Designing a minibinder against a DUF2513 domain-containing protein

Target, a DUF2513 domain-containing protein from Lactobacillaceae (possibly one domain of it): MELNHDCVRDLLLLLEKVPFDDGGIFDLDSIIKSVNFTDRYSVDTIRYTFVELVDAGYIDGTPTGQMPVTYGFVKITFEGHKFLDNIRDESVWKQTKQTIISKIGSASLSVISTVAAKVIADRLNY

Starting binder, 64 residues: MKPMSVEEIQRFLKDLLNDLGGDPEAIRIYNEFVRRGLMDTKKNLRALHRELKRVQRRLQREAQ

Predicted complex (target, then binder):
Amino acid sequence: MELNHDCVRDLLLLLEKVPFDDGGIFDLDSIIKSVNFTDRYSVDTIRYTFVELVDAGYIDGTPTGQMPVTYGFVKITFEGHKFLDNIRDESVWKQTKQTIISKIGSASLSVISTVAAKVIADRLNY
Amino acid sequence: MKPMSVEEIQRFLKDLLNDLGGDPEAIRIYNEFVRRGLMDTKKNLRALHRELKRVQRRLQREAQ
């Protein structure tokens, strides 16, 4: 499945709103249901995006079980917060996506993170 | 947005243990938490969660 870049940003913004509960685990399906997130992205897109964010170290989470898989969410990590802060601004995000599309055509989370950081760095020099 | 109950976390971690396919380290860790009476609080269950995730990562590396 191809990574949906807008889902990456939108899912992180949603998960940032989940209250921190020390020792707690949240069910992703409950989180996305609470705000009708499936109106914007398919369940498969959301779950794939979640797994990619876990693998990138941006989310502390665990897919568990079989038929169905339960997606446990603990928190956004330190690195996840740094990444989200770089892509939070809509203008920065649009420029990040435009840079990726014009030069590469598609991108991993690693490339998105690098491009977003460069966009921020360039703006600070003005 | 409501966190999992203690019972839901216990079920979640049992499912995670089952995903680990009988790995001896995973079984030993899980049984130790049960034996010590460490299955009844969110903090202790989160500690078990971290240990089982470490085993999961090890098994994923070994499968590659």

The site includes a target loop running from Asp21 to Asp27, with hydrophobic Ile25 and Phe26, and a strand from Asp60 to Thr64, followed by Gly65. The binder's N-terminal loop lies along the target loop, while its first and third helices reach both Ile25 and the strand. Every structure and binding effect described here is computed, not measured.

1. Pro3, in the binder's N-terminal loop, rests against target Asp21 and Phe26. Is P3N one to keep or toss? Toss; predicted binding is far worse. The variant has no reliable modelled placement on the target, so its contacts cannot be read. Asparagine may fit poorly where the compact proline ring sits.

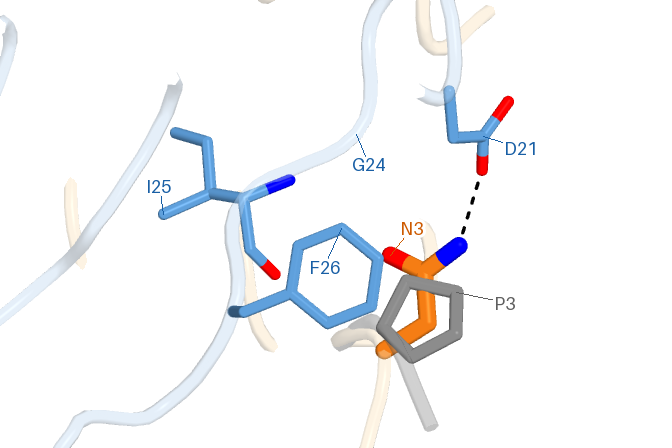
P3N, with the old side chain in gray, the new one in orange, and target Asp21, Gly24, Ile25 and Phe26 in blue. In every panel, a dashed line is a polar contact in that particular model; the text follows the consensus of the predictions, so the two can differ.

2. Ile9, in the binder's first helix, leans on target Ile25. How would you describe the impact of I9T on binding? Positive, by prediction, and this becomes the best design so far. The smaller threonine only grazes Ile25. Elsewhere, binder Pro3 gains target Gly24 and binder Asp15 gains target Gly65, while binder Lys42 leaves target Gly23. The binder may settle differently, but the local contact does not explain the gain.

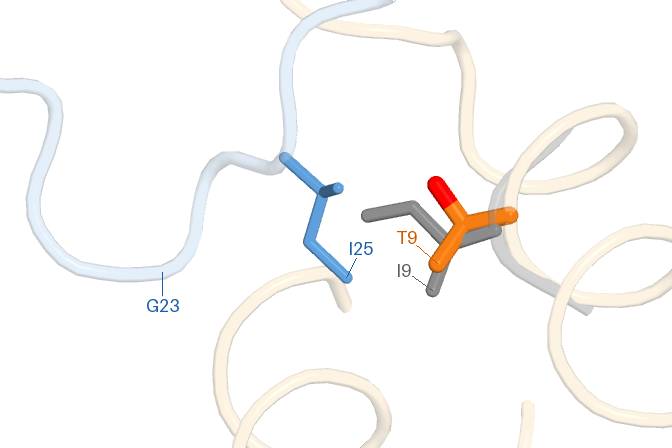
I9T, with target Gly23 and Ile25.

3. In the binder's first helix, Asp15 touches target Gly65 and Leu16 touches target Thr62, while loop residue Ser5 has no lasting contact. Would a variant with S5T, D15N and L16F bind better or worse than the best design so far? Better, as computed, and all three changes carry forward. Thr5 stays off the target. Asn15 and Phe16 retain the old contacts, and each adds a backbone hydrogen bond to target Thr64. Binder Asp19 also bonds to Thr64, and binder Lys53 trades its salt bridge with target Asp60 for a hydrogen bond to Thr62. A closer fit along the strand may be responsible, though no single change can be credited.

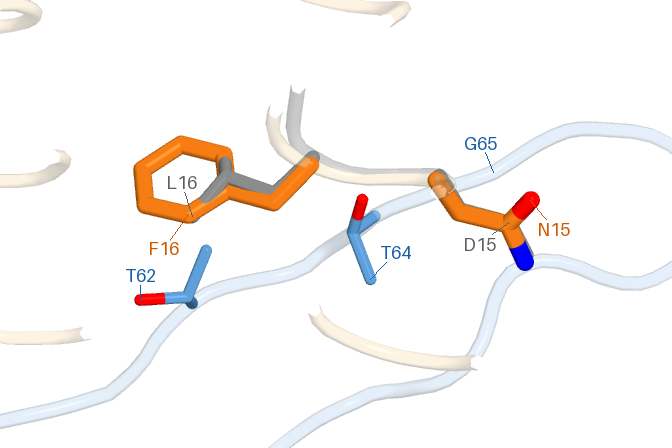
D15N and L16F, with target Thr62, Thr64 and Gly65.

4. Binder Asp19, in the first helix, hydrogen-bonds to target Thr64 and the Gly65 backbone. In the third helix, Lys42 touches target Gly23, and His49 touches target Ile25 and bonds to Thr62. How would D19N, K42R and H49L together alter engagement with the target? They are predicted to weaken it greatly and are dropped. Arg42 forms a salt bridge with target Asp21, but Asn19 only brushes the target, and Leu49 keeps Ile25 without the hydrogen bond. Lost polar contacts at binder positions 19 and 49 are plausible causes, which this step cannot separate.

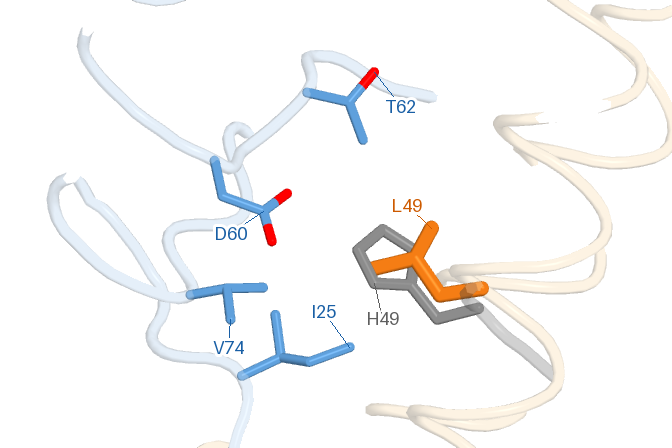
H49L, with target Ile25, Asp60, Thr62 and Val74.

5. D19L alone replaces the binder aspartate that bonds to target Thr64 and Gly65. Keep or toss? Toss; computed binding worsens sharply. No trustworthy bound arrangement emerges. Leucine's side chain cannot form hydrogen bonds, and together with the previous step this suggests that the end of the target strand favors a carboxylate.

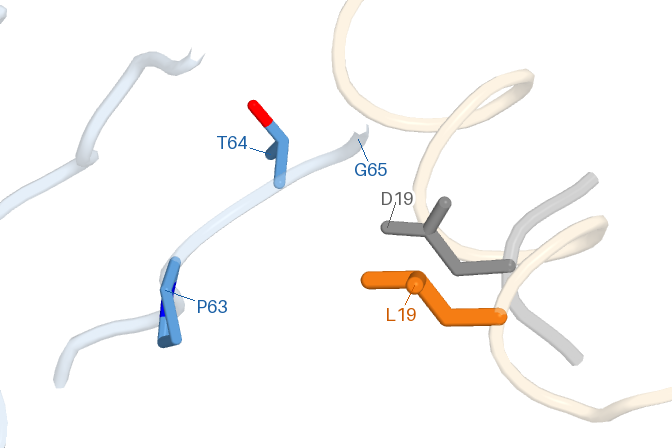
D19L, with target Pro63, Thr64 and Gly65.

6. Binder Met1 lies against target Val18 and Ile31, binder Lys53 bonds to target Thr62 and the Gly61 backbone, and binder Ala63 has no regular partner. What is the impact of M1V, K53R and A63R on binding? Strongly negative, by prediction, so none is kept. Val1 shifts to target Phe26, Ser30 and Ile31, and Arg63 stays free. Arg53 exchanges both hydrogen bonds for a salt bridge with target Asp60, while binder Arg46 loses its own bridge there. The two arginines may compete for one carboxylate, although the changes are not tested separately here.

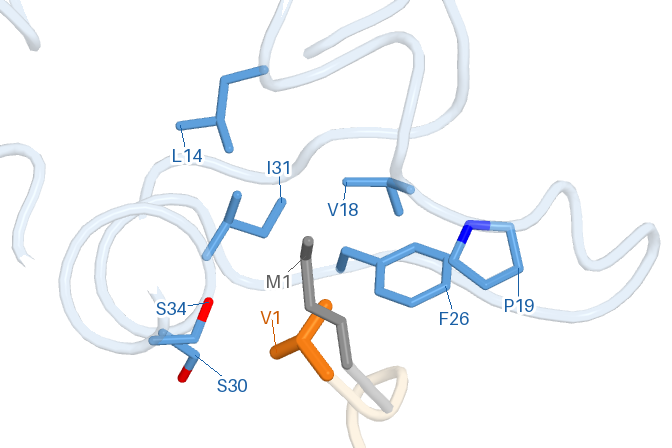
M1V, with nearby target residues including Val18, Phe26, Ser30 and Ile31.

7. Binder His49 touches target Ile25 and hydrogen-bonds to Thr62. Would the H49Y variant bind better or worse than the best design so far? Better, in the model, and it is carried forward. Tyr49 contacts target Ile25, Asp60 and Val74, and hydrogen-bonds to Asp60 and the Gly61 backbone. Binder Arg50 gains a salt bridge with Asp60, and binder Arg46 a bond to the target Asp21 backbone. The first helix loses its three hydrogen bonds to target Thr64, though Phe16 now rests on that residue. Tyrosine probably suits this mixed surface because its ring covers hydrophobic side chains while its hydroxyl reaches polar groups.

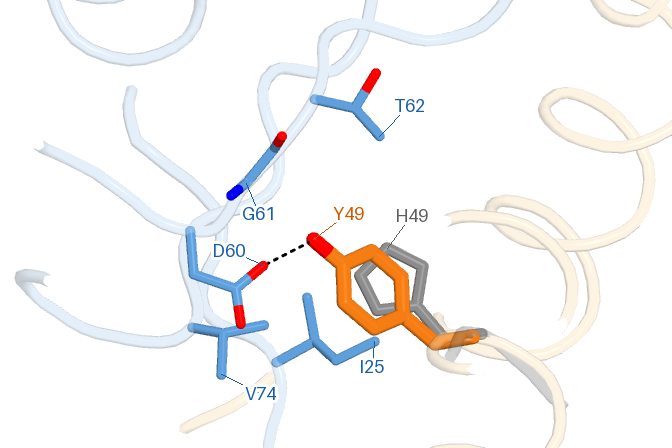
H49Y, with target Ile25, Asp60, Gly61, Thr62 and Val74.

8. Binder Pro3 now sits against target Asp21, Gly24 and Phe26. How would P3L alter engagement? It is expected to weaken it, so proline stays. Leucine touches the same three residues, so the contacts alone do not explain the loss. Its extra bulk may be awkward here.

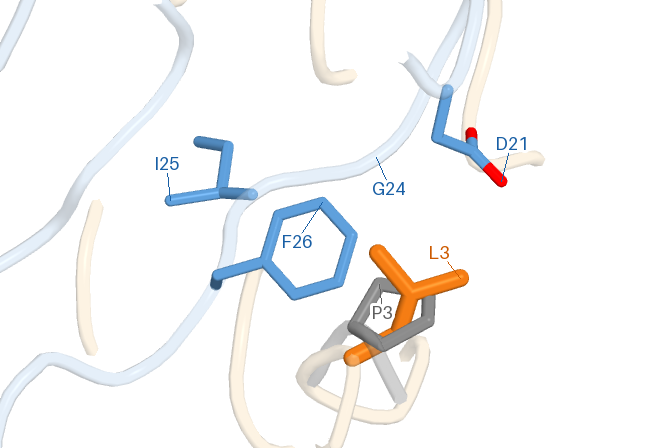
P3L, with target Asp21, Gly24, Ile25 and Phe26.

9. P3S puts serine in place of that same proline, beside target Asp21, Gly24 and Phe26. Keep or toss? Either would do; predicted binding is about the same, and proline is retained. Ser3 keeps Gly24 and Phe26 and hydrogen-bonds to target Asp22, while binder Lys42 and Arg46 shift partners along the target loop. Given the asparagine and leucine results, small size seems to matter more than hydrophobicity at this position.

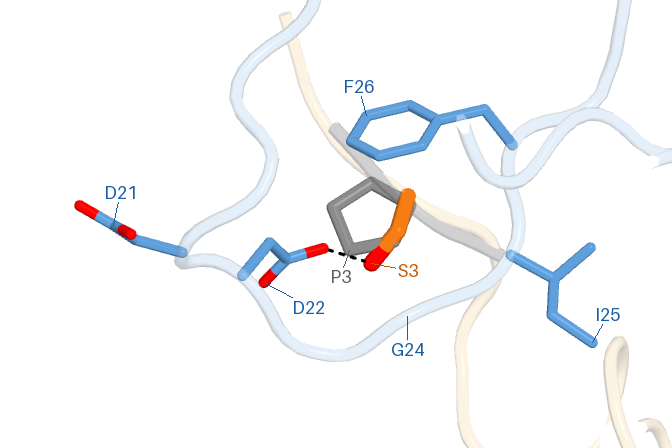
P3S, with target Asp21, Asp22, Gly24, Ile25 and Phe26.

10. Lys43, in the binder's third helix, only skims target Gly23. How would you describe the impact of K43R on binding? Negligible, as computed, and it is not adopted. Arg43 gains a salt bridge with target Asp22. At the rim of an interface, such a pair may do little more than replace interactions with water.

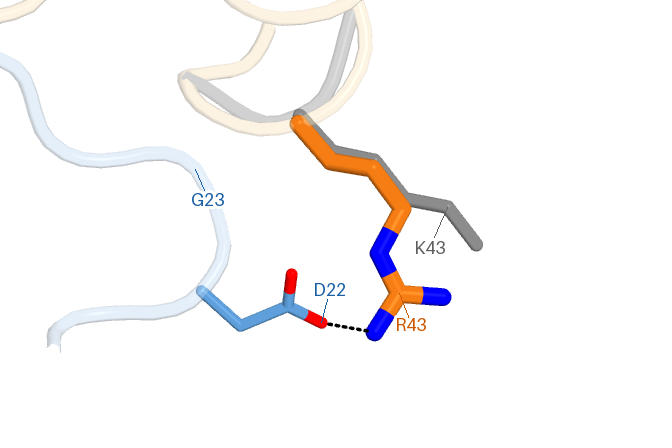
K43R, with target Asp22 and Gly23.

11. Binder Asn15 touches target Thr64 and Gly65, binder Lys42 pairs with target Asp21 and touches Gly23, and Ala26 in the second helix has no stable contact. Would a variant with N15D, A26G and K42P bind better or worse? Neither; it is predicted to bind about the same and is set aside. Asp15 keeps both contacts, Gly26 makes none, and Pro42 touches Gly23 without the salt bridge. That bridge appears dispensable, unless the changes offset one another.

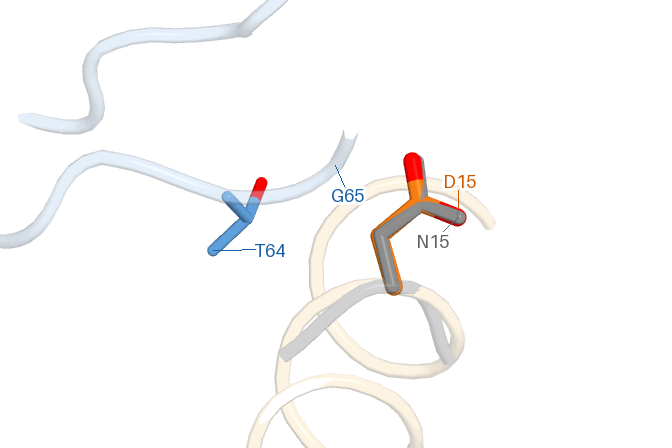
N15D, with target Thr64 and Gly65.

12. Arg57, late in the binder's third helix, scarcely reaches target Asp60. How would R57N alter engagement? It leaves modelled engagement essentially unchanged, and arginine stays. Asn57 has no persistent contact, so the original one probably contributes little.

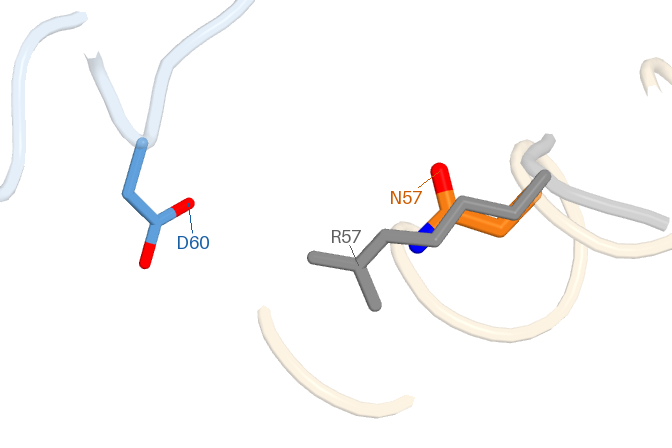
R57N, with target Asp60.

13. R35E reverses a charge in the binder's second helix, where Arg35 has no regular target partner. Keep or toss? Either; computed binding is about the same, and the change is left out. Glu35 also lies away from the target, which likely explains the indifference.

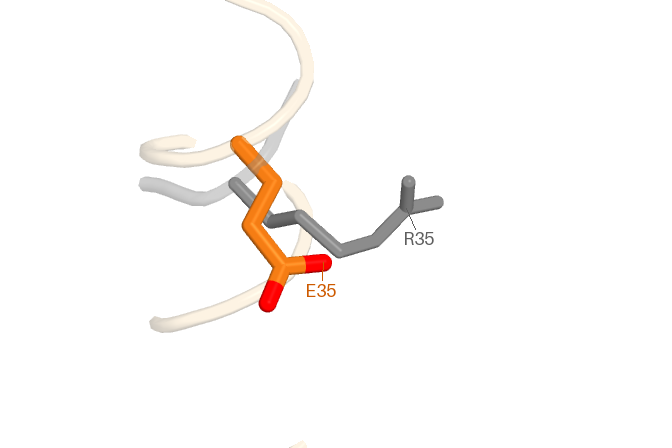
R35E, with no target residue close enough to be drawn.

14. Phe12, in the binder's first helix, nestles among target Ile25, Thr62, Thr64, Thr70 and Gly72. What is the impact of F12M on binding? Negligible, by prediction, so phenylalanine remains. Met12 keeps Ile25, Thr64 and Gly72, and binder Met4 gains target Phe26. A flexible hydrophobic chain apparently covers enough of this patch to stand in for the ring.

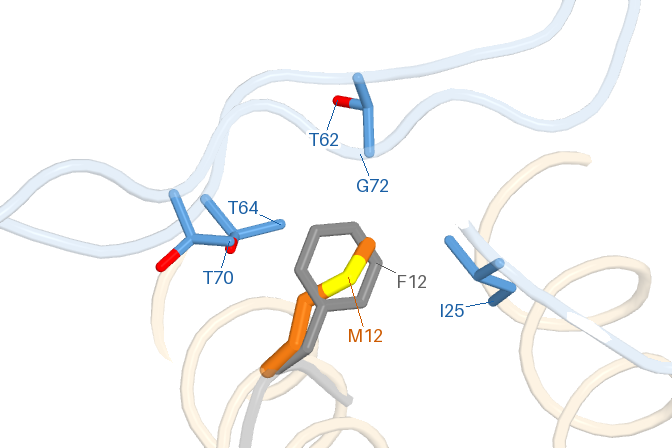
F12M, with target Ile25, Thr62, Thr64, Thr70 and Gly72.

15. Binder Pro3 touches target Asp21, Gly24 and Phe26, while binder Lys53 and Gln56 hydrogen-bond to the target Gly61 backbone and Thr62, respectively. Would a variant with P3H, K53N and Q56S bind better or worse? Far worse, as modelled, and it is discarded. His3 keeps proline's partners and adds a hydrogen bond to Asp21. The shorter Asn53 and Ser56 lose the bonds to the strand, and binder Arg50 loses its salt bridge with target Asp60. Bulk at position 3, a looser hold on the strand, or both could be responsible.

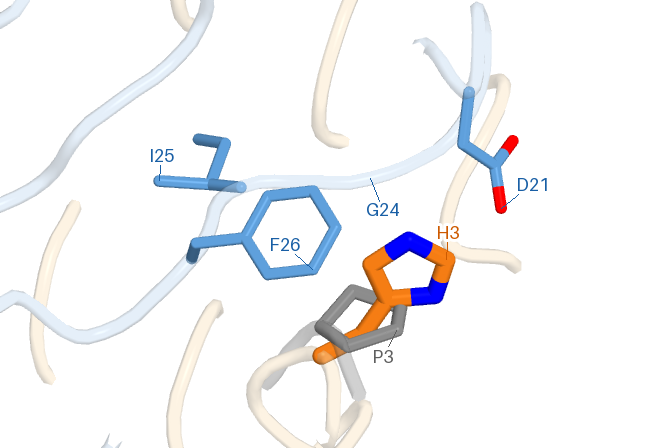
P3H, with target Asp21, Gly24, Ile25 and Phe26.

16. Binder Met1 touches target Val18 and Ile31. Binder Lys42 and Arg46 both touch target Gly23, with the lysine bridging to Asp21 and the arginine bonding to the Asp21 and Gly24 backbones. How would M1V, K42R and R46Y alter engagement? They leave predicted engagement about the same and are not taken up. Val1 meets target Phe26, Ser30 and Ile31, and Arg42 keeps the salt bridge. Tyr46 lies on target Gly23 and Val74, which may make up for its lost hydrogen bonds.

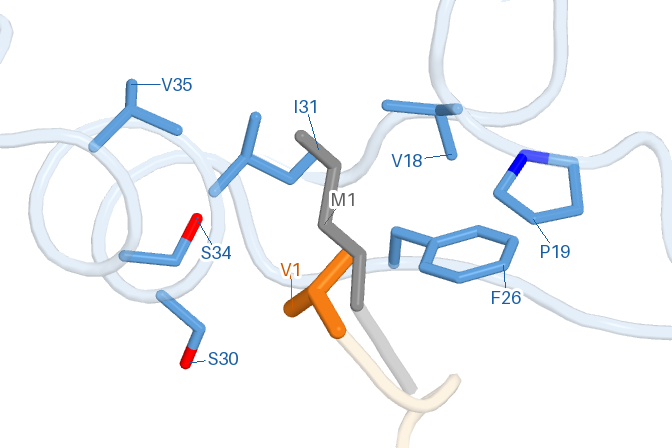
M1V, with target residues including Val18, Phe26, Ser30 and Ile31.

17. K2V replaces a lysine in the binder's N-terminal loop that just grazes target Phe26. Keep or toss? Either; expected binding hardly moves, and lysine stays. Val2 makes the same faint contact, suggesting that this side chain matters little to the interface.

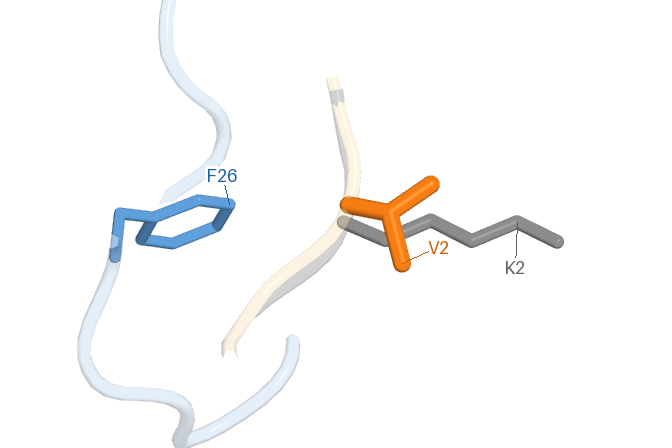
K2V, with target Phe26.

18. Binder Lys53 hydrogen-bonds to the target Gly61 backbone. How would you describe the impact of K53M on binding? Negligible, as computed, and it is not adopted. Met53 lies against target Thr62 instead. Neither the charge nor the hydrogen bond seems essential when a similarly long, slender side chain takes its place.

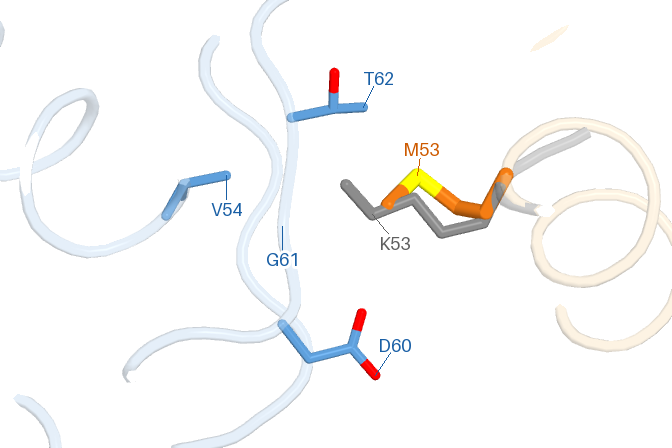
K53M, with target Val54, Asp60, Gly61 and Thr62.

19. Binder Met1 rests on target Val18 and Ile31. Would a variant with M1V alone bind better or worse than the best design so far? Neither; the prediction is about the same, and methionine stays. Val1 gives up Val18 for target Phe26 and Ser30 while keeping Ile31, apparently an even trade. This points to the other changes as the cause of the loss in step 6, although that step precedes H49Y.

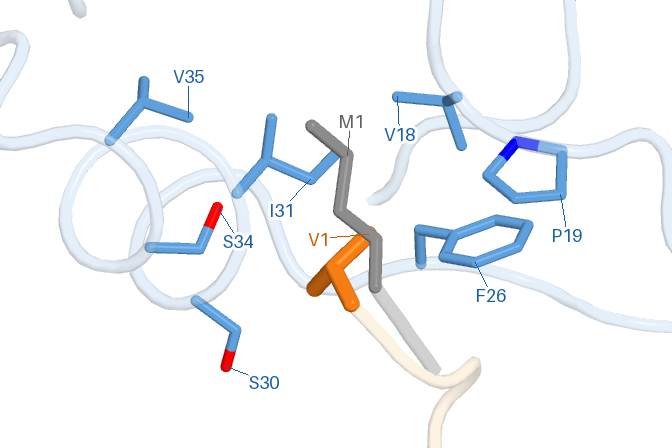
M1V, with target Val18, Phe26, Ser30, Ile31 and their neighbors.

The best design overall comes from step 7. It carries S5T, I9T, D15N, L16F and H49Y, and is predicted to bind far better than the starting binder.

Final binder: MKPMTVEETQRFLKNFLNDLGGDPEAIRIYNEFVRRGLMDTKKNLRALYRELKRVQRRLQREAQ

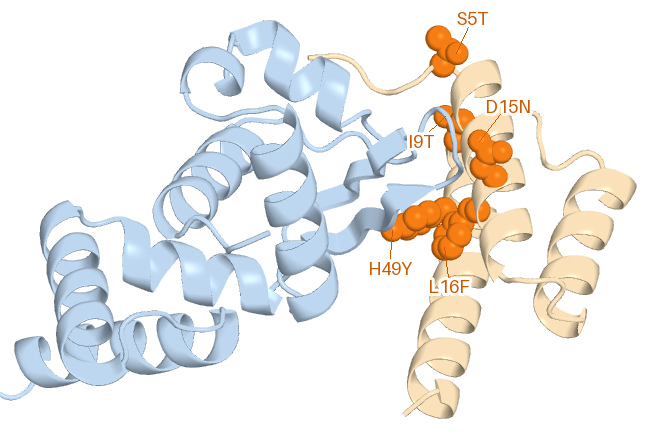
The final complex, with the target in pale blue, the binder in pale orange, and the side chains that differ from the start as orange spheres.

The predictions favor a binder that covers target Ile25 while hydrogen-bonding along the target stretch from Asp60 to Gly65. Tyrosine at binder position 49 does both, supported by Arg50, Lys53 and Gln56 on the same helix. In the first helix, they favor threonine over isoleucine at 9, a large hydrophobic residue such as phenylalanine or methionine at 12, and aspartate at 19 facing the target Gly65 backbone. Binder Thr5, Asn15 and Phe16 are favored as a group. In the N-terminal loop, Met4 pairs its backbone with target Ile25, though it is never varied, and position 3 does best with a compact proline or serine.

The predictions argue against asparagine or leucine at binder position 3 and leucine at 19. Histidine at 3, asparagine at 19, leucine at 49, and arginine or asparagine at 53 deserve caution, but appear only in combined changes. Binder positions 1, 2, 35, 43 and 57 tolerate the single changes tried, and an added salt bridge to target Asp22 brings no predicted gain in binding.